Q: The target is a DUF2384 domain-containing protein from an Actinomycetota bacterium.

Target sequence: MDIKMFALTLNKDIKDVKELRNVMGCTRRVFAQISGVSERNVIRWEEKVVKPNSKSQVRLYKIEELCKILIDIFRTQQKISKWLNTSNKSLNGRTPIKQIISAPSVEEGIDNIIDLLDGYKLGIAS

Starting minibinder: QLERLRAIARQIEEEIPEIEEERRKGKKEASDDDDFQIILLAAKLRRLIRKLRRVRRAIARLEQ

The predicted pose of the binder on its target:
Amino acid sequence: MDIKMFALTLNKDIKDVKELRNVMGCTRRVFAQISGVSERNVIRWEEKVVKPNSKSQVRLYKIEELCKILIDIFRTQQKISKWLNTSNKSLNGRTPIKQIISAPSVEEGIDNIIDLLDGYKLGIAS
Amino acid sequence: QLERLRAIARQIEEEIPEIEEERRKGKKEASDDDDFQIILLAAKLRRLIRKLRRVRRAIARLEQ
Repeated sequence: MDIKMFALTLNKDIKDVKELRNVMGCTRRVFAQISGVSERNVIRWEEKVVKPNSKSQVRLYKIEELCKILIDIFRTQQKISKWLNTSNKSLNGRTPIKQIISAPSVEEGIDNIIDLLDGYKLGIAS
Repeated sequence: QLERLRAIARQIEEEIPEIEEERRKGKKEASDDDDFQIILLAAKLRRLIRKLRRVRRAIARLEQ
């Protein structure tokens, strides 16, 4: 799937959890942690046997925004996954994935990474 | 570049009132189905405000 085409599809309707996870290049277990749900829930979402509830839809919207920025900056899934799993000085040595999981809430954790990436795009020191 | 940051700040400054108006209209209609959209608009607004604050600080530093 073309990453550009994937992003266009997501803008119309956030229905394909598998595509979000494919962009991030992460396991269902890791995706469950950043979404604040069980791994079984992720499996059922990807099999389309259950729809995300309202709280989960907000989290998935934020993950979609994160994926858009990641695609814009890094361009390939391999670079995205590498960056997400590499220790980062701006995060006190945590990986971006670890930063999301360890935040007071997953929403706040995702926002923190979005803000870091927004700073990269703006070319300003944080 | 200072001019690039000023342009970005102007874009964000124009976008914020549009998001606020859209959010106000959604709140007026007071529907359970609209709660999700109101939450998304609030999240988008908070991100834009954070971004504008950082851009303005960068501009101020360059103007010193």

A: Every structure and every effect on binding described here comes from computation, not measurement.

Q: The first variant changes the binder with L40Y, R47Y and K51Y, all in helix 2. L40 rests against the target's V58 and Y61, and K51 against its L122. R47 forms salt bridges with the target's E65 and D118 and leans on I114. What happens?

A: The trio is expected to hurt badly, so the starting design remains the template, the best so far and the base for further changes. No reliable binding arrangement emerges. Bulky rings may crowd the interface, and tyrosine lacks arginine's charge, but the causes cannot be separated.

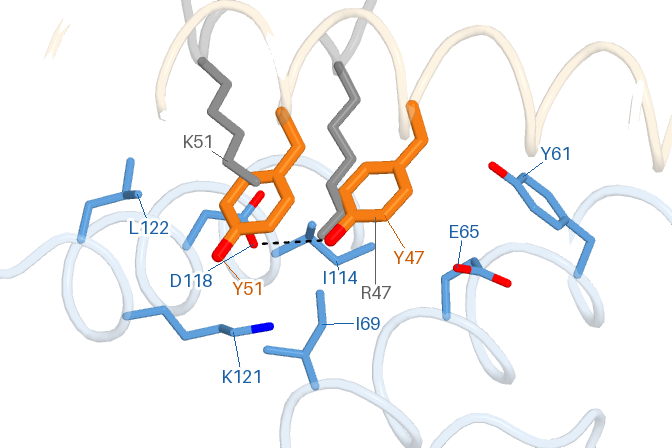
R47Y and K51Y near the target's E65, D118 and L122, with old side chains gray, new ones orange and target residues blue. Throughout, dashed lines are the polar contacts of just the one model drawn; the text counts only contacts that most of the models share.

Q: What about I8R in helix 1, where the isoleucine lies against the target's L122?

A: It is expected to hurt a great deal, and the binder finds no dependable placement. A long, charged side chain is probably a poor neighbor for that nonpolar leucine.

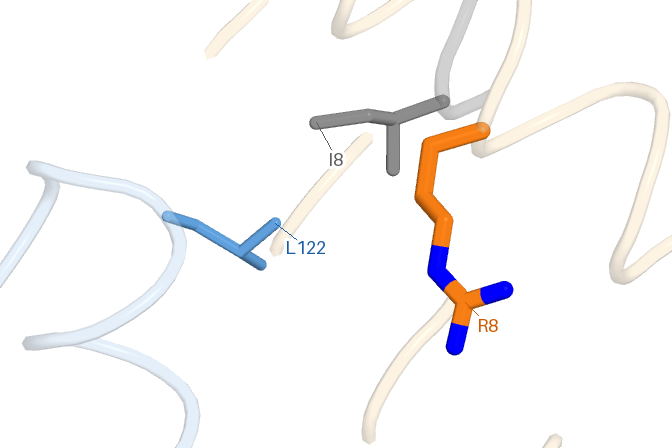
I8R beside the target's L122.

Q: Next come F36V and K51Y. F36, in helix 2, covers the target's Q57 and V58, while K51 meets its L122.

A: Together they are expected to hurt. V36 touches the target's S54 and Q57, and Y51 its D118 and L122, while the binder's A58 loses the target's I124. The tyrosine might nudge that end of the helix away, though neither change is isolated.

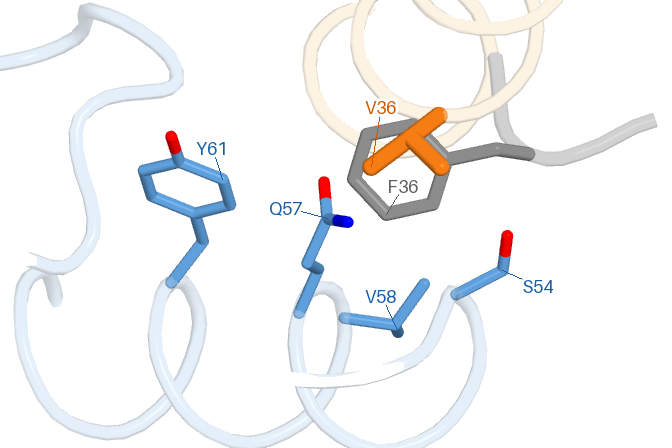
F36V with the target's S54, Q57, V58 and Y61.

Q: And F36H, A43L and V55A, all in helix 2? F36 meets the target's Q57 and V58, A43 grazes its K62, and V55 sits against its L122.

A: This variant is expected to hurt severely, with no convincing complex. Leucine may be too large for alanine's place, or shrinking the valine may remove useful nonpolar surface; the blame is unclear.

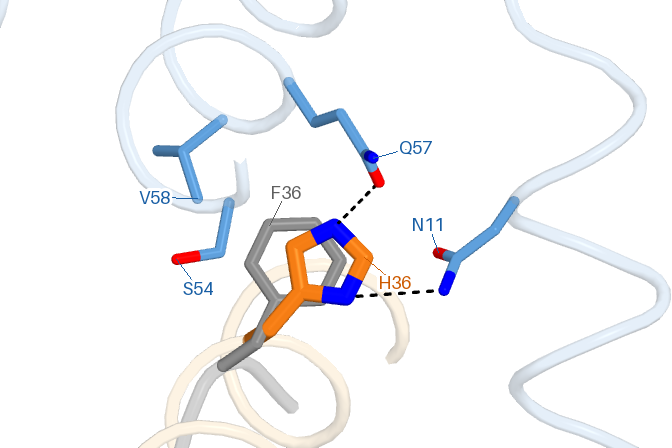
F36H with the target's S54, Q57 and V58.

Q: How does R47Q fare alone? The arginine pairs with the target's E65 and D118 and lies along I114.

A: The change is expected to hurt greatly. Q47 only brushes the target's Y61, E65 and I114. The binder's R54 trades its hydrogen bond to the backbone of target D115 for salt bridges with D115 and D118, and the binder's V55 leaves L122. Neutral glutamine apparently cannot replace a long, positive side chain between these acids.

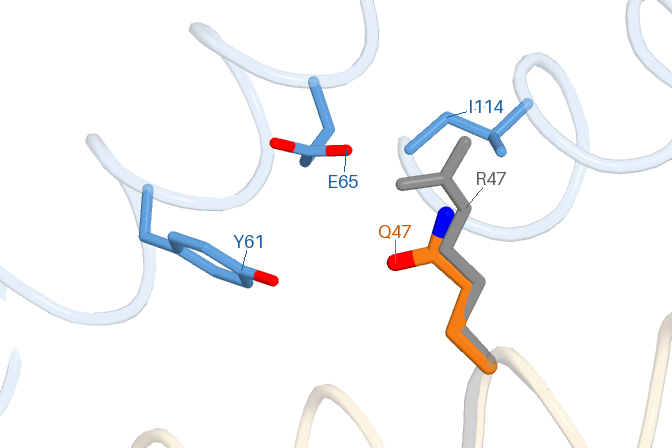
R47Q near the target's Y61, E65 and I114, with the old binder laid onto the new pose.

Q: Take R4N with A58R. R4, in helix 1, hydrogen-bonds to the backbone of the target's L122, and A58, in helix 2, touches its I124.

A: They are expected to hurt considerably, leaving the binder's position uncertain. Asparagine may be too short to reach that backbone, and arginine may sit poorly against isoleucine. Either could be responsible.

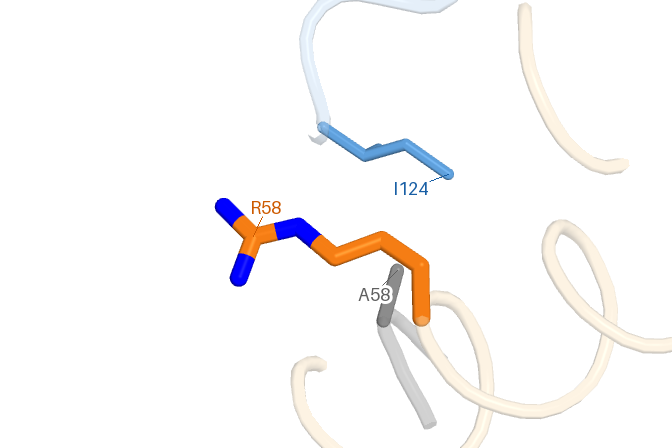
A58R beside the target's I124.

Q: What does R46Q do? This helix 2 arginine has no lasting contact with the target.

A: It is expected to help, and the variant becomes the template. Q46 makes no lasting contact either, so the contacts do not explain the gain. One possibility is less repulsion along a strongly positive stretch of helix.

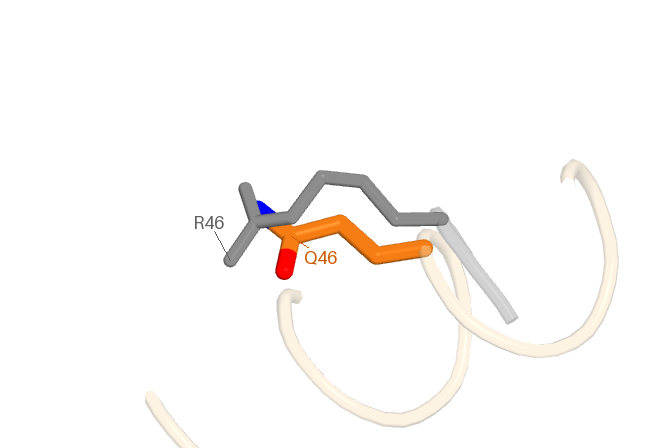
R46Q, with no target residue close enough to draw.

Q: Now E15K and R47S. E15, in helix 1, stays clear of the target, whereas R47 engages its E65, D118 and I114.

A: The pair is expected to hurt heavily. Neither new residue holds on to the target. The binder's K44 settles on target Y61, and the binder's R54 takes over from R50 in nestling against D115. Losing R47's salt bridges is the likely cause, given R47Q, though E15K may contribute.

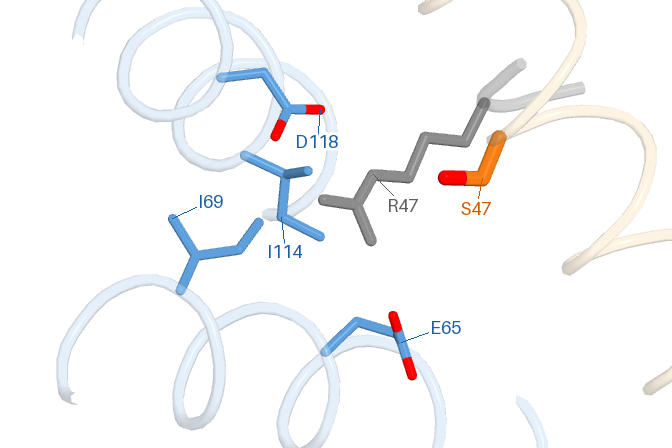
R47S with the target's E65, I69, I114 and D118.

Q: Consider F36D with R53P. In this template F36 lies against the target's Q57, and R53, also in helix 2, has no regular partner on the target.

A: These changes are expected to hurt. The binder shifts, D36 just skims Q57, and the binder's R4 loses its bond to the backbone of target L122. Proline lacks the backbone hydrogen that helices rely on and may distort this one, but its role is not isolated.

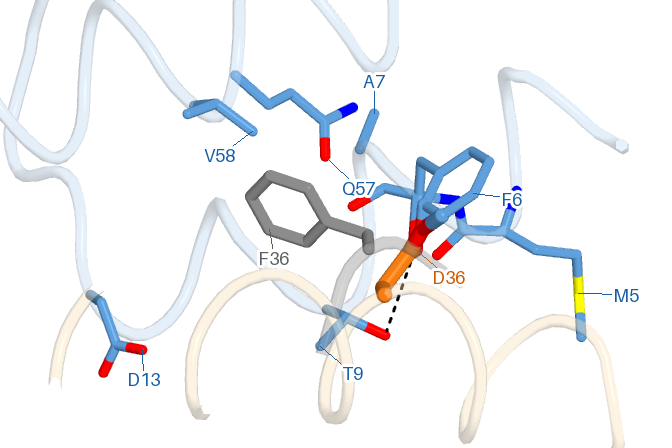
F36D with target residues including Q57 and V58.

Q: And R50G? This helix 2 arginine lies against the target's D111 and D115, forming salt bridges with them.

A: That is expected to hurt sharply, and no trustworthy complex results. Glycine removes the side chain that matches those acids, which probably explains much of the loss; it can also loosen a helix.

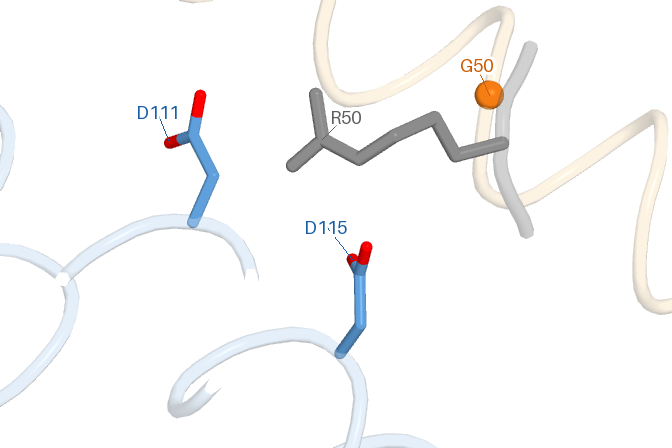
R50G with the target's D111 and D115.

Q: What about A42T, at a helix 2 position that makes no consistent target contact?

A: It is expected to make little difference, and the template stays. T42 also keeps off the target, which presumably leaves room for its slightly larger side chain.

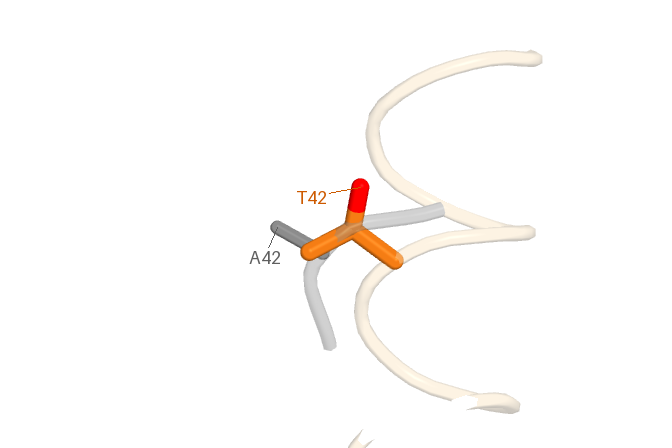
A42T, with no target residue near enough to show.

Q: Another variant combines K44N and A58I in helix 2. K44 lightly touches the target's Y61, and A58 meets its I124.

A: The combination is expected to hurt substantially. Both positions keep their partners, while the binder's F36 gains the target's I14 and the binder's R47 gains its I69. These contacts do not account for the loss, and they show that added contact need not mean a better design.

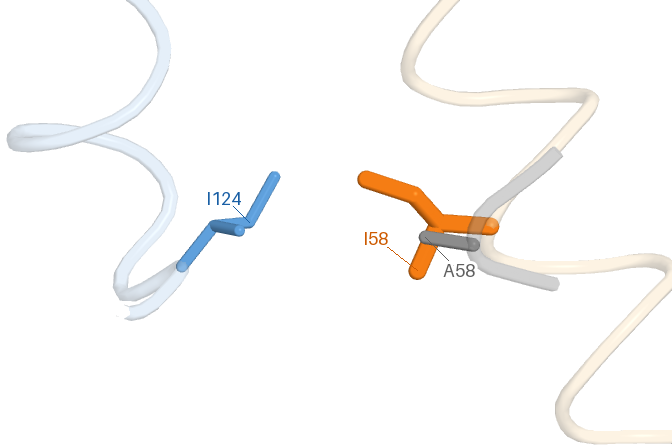
A58I beside the target's I124.

Q: How about D32K, which reverses a charge in helix 2 where nothing regularly touches the target?

A: Predicted binding is essentially unchanged, so it is not carried forward. K32 finds no partner either, suggesting that charge matters little here.

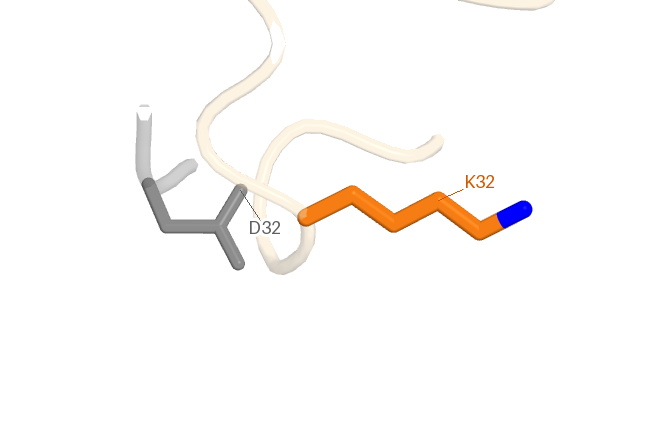
D32K with the old binder laid onto the new pose and no target residue close enough to draw.

Q: Then R50Y, replacing the arginine that pairs with the target's D111 and D115?

A: It is expected to hurt badly, with no settled binding position. Since both tiny glycine and bulky tyrosine fare poorly, the missing feature is probably positive charge.

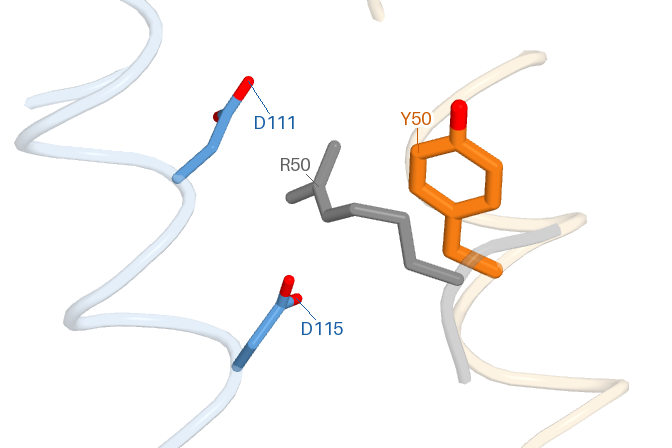
R50Y with the target's D111 and D115.

Q: Next are I8S, L48P and K51L. I8 and K51 both touch the target's L122, while L48, in helix 2, makes no sustained target contact.

A: This set is expected to help, and all three enter the template. L51 rests against the target's D118 and L122, and S8 only grazes L122. The binder's K44 meets target Y61, and its Q46 hydrogen-bonds to target K62. Meanwhile, the binder's R4 and V55 let go of L122, and its A58 of I124.

Leucine may suit L122 better than lysine does, and small serine may fit where arginine did not. No single change can take the credit, and the result does not show that a proline within the helix is itself useful.

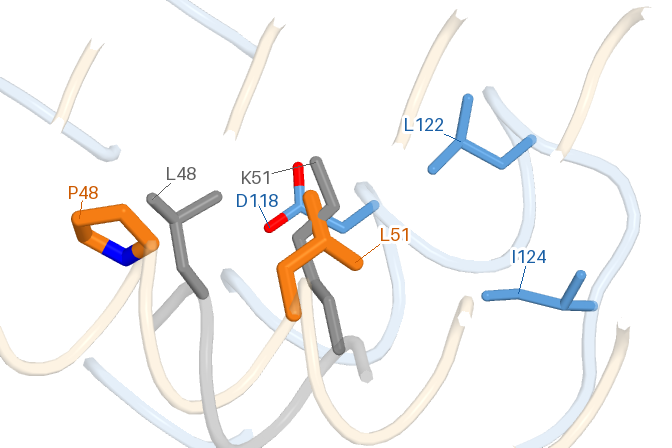
K51L and L48P with the target's D118, L122 and I124.

Q: What of F36E with R47V? F36 now touches the target's S54 and Q57, and R47 still holds its E65, D118 and I114.

A: They are expected to hurt a lot, yielding no credible arrangement. Short, nonpolar valine cannot form salt bridges, which fits the earlier losses at position 47, though F36E's share is unknown.

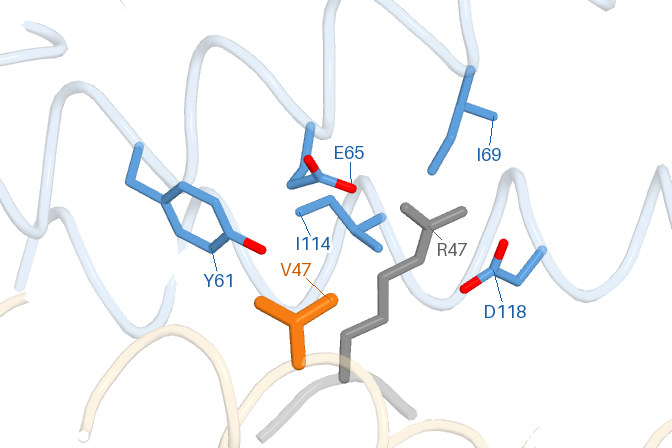
R47V with the target's E65, I114 and D118.

Q: And L5E with R54K? L5, in helix 1, lies against the target's I124. R54, in helix 2, hydrogen-bonds to the backbone of its D115 and A125.

A: The variant is expected to hurt severely, and the binder cannot be placed with confidence. Glutamate puts a charge against a nonpolar partner, while lysine keeps arginine's charge but lacks its broad hydrogen-bonding tip. Either or both may matter.

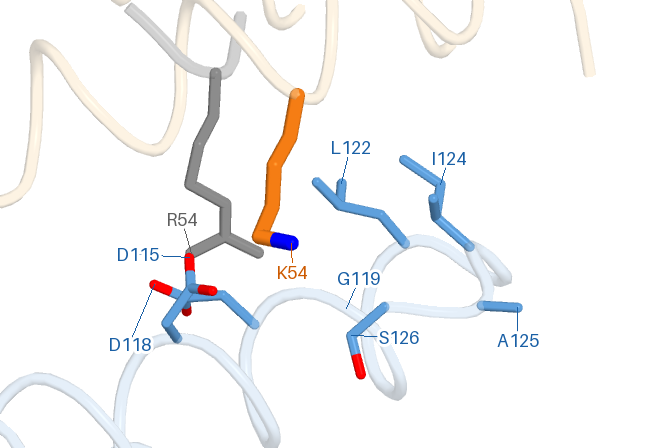
R54K with target residues including D115 and A125.

Q: Suppose F36D comes with A42T. F36 rests on the target's S54 and Q57, and A42 remains off the target.

A: The pair is expected to help, giving a new template. D36 touches the target's S54, and T42 has no lasting partner. The binder's Q1 gains a hydrogen bond to the backbone of target L122, and its R54 meets target S126, although its R50 comes near the like-charged target K62.

Aspartate may suit the polar surroundings of S54. Still, F36D was part of a loss with R53P and A42T was neutral alone, both on an earlier template, so the credit remains uncertain.

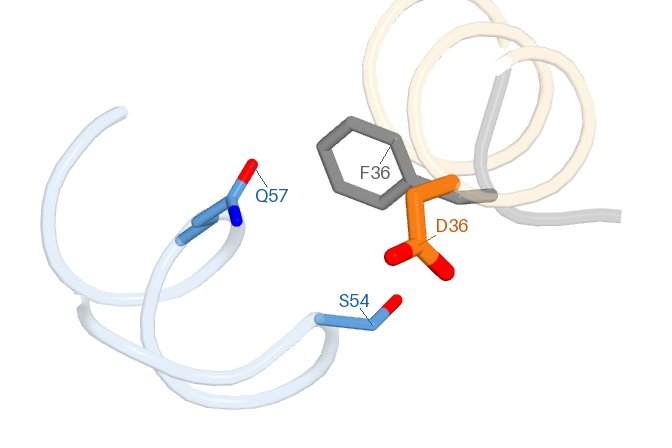
F36D with the target's S54 and Q57.

Q: What does R47S do alone, with R47 still bridging the target's E65 and D118 and touching I114?

A: It is expected to hurt. S47 makes only glancing contact with those residues. Like the other replacements, serine lacks the charge that this acidic site seems to need.

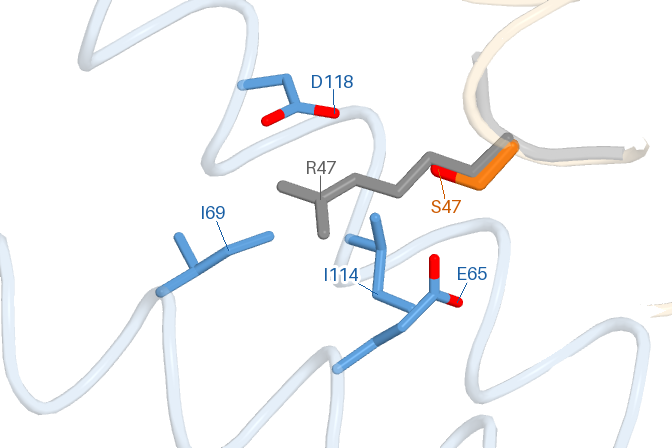
R47S with the target's E65, I69, I114 and D118.

Q: Which design comes out best overall?

A: The template carrying I8S, F36D, A42T, R46Q, L48P and K51L. It is predicted to be far better than the start, with a confidently modelled interface.

Final sequence: QLERLRASARQIEEEIPEIEEERRKGKKEASDDDDDQIILLTAKLQRPIRLLRRVRRAIARLEQ

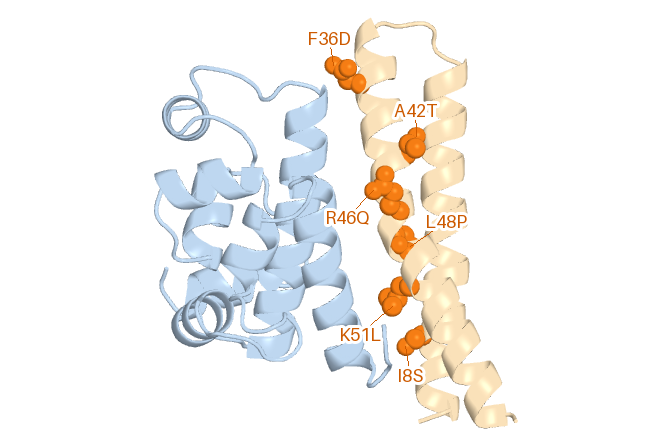
The whole final complex, with the target pale blue, the binder pale orange and side chains that differ from the start as orange spheres.

Q: So what does this target want from a binder?

A: Above all, the predictions favor long, positive side chains facing its acidic patch: binder R47 for target E65 and D118, and binder R50 for target D111 and D115. Uncharged replacements at either position fare worse even on their own.

With less direct support, they favor nonpolar contacts around that patch: binder L40 and A43 at target V58, L40 and the stem of K44 at target Y61, L51 at target L122, and L5 and A58 at target I124. Hydrogen bonds complete the modelled interface, from binder Q1, R4 and R54 to the target's backbone and from binder Q46 to target K62. Position 36 can be small and polar in the right background, and positions 32 and 42 tolerate the changes tried.

The predictions argue against removing the arginines at 47 and 50 or placing one at 8. Less firmly, since these changes came in combinations, they discourage tyrosine at 51, larger residues at 58, and altering L5 and R54 together.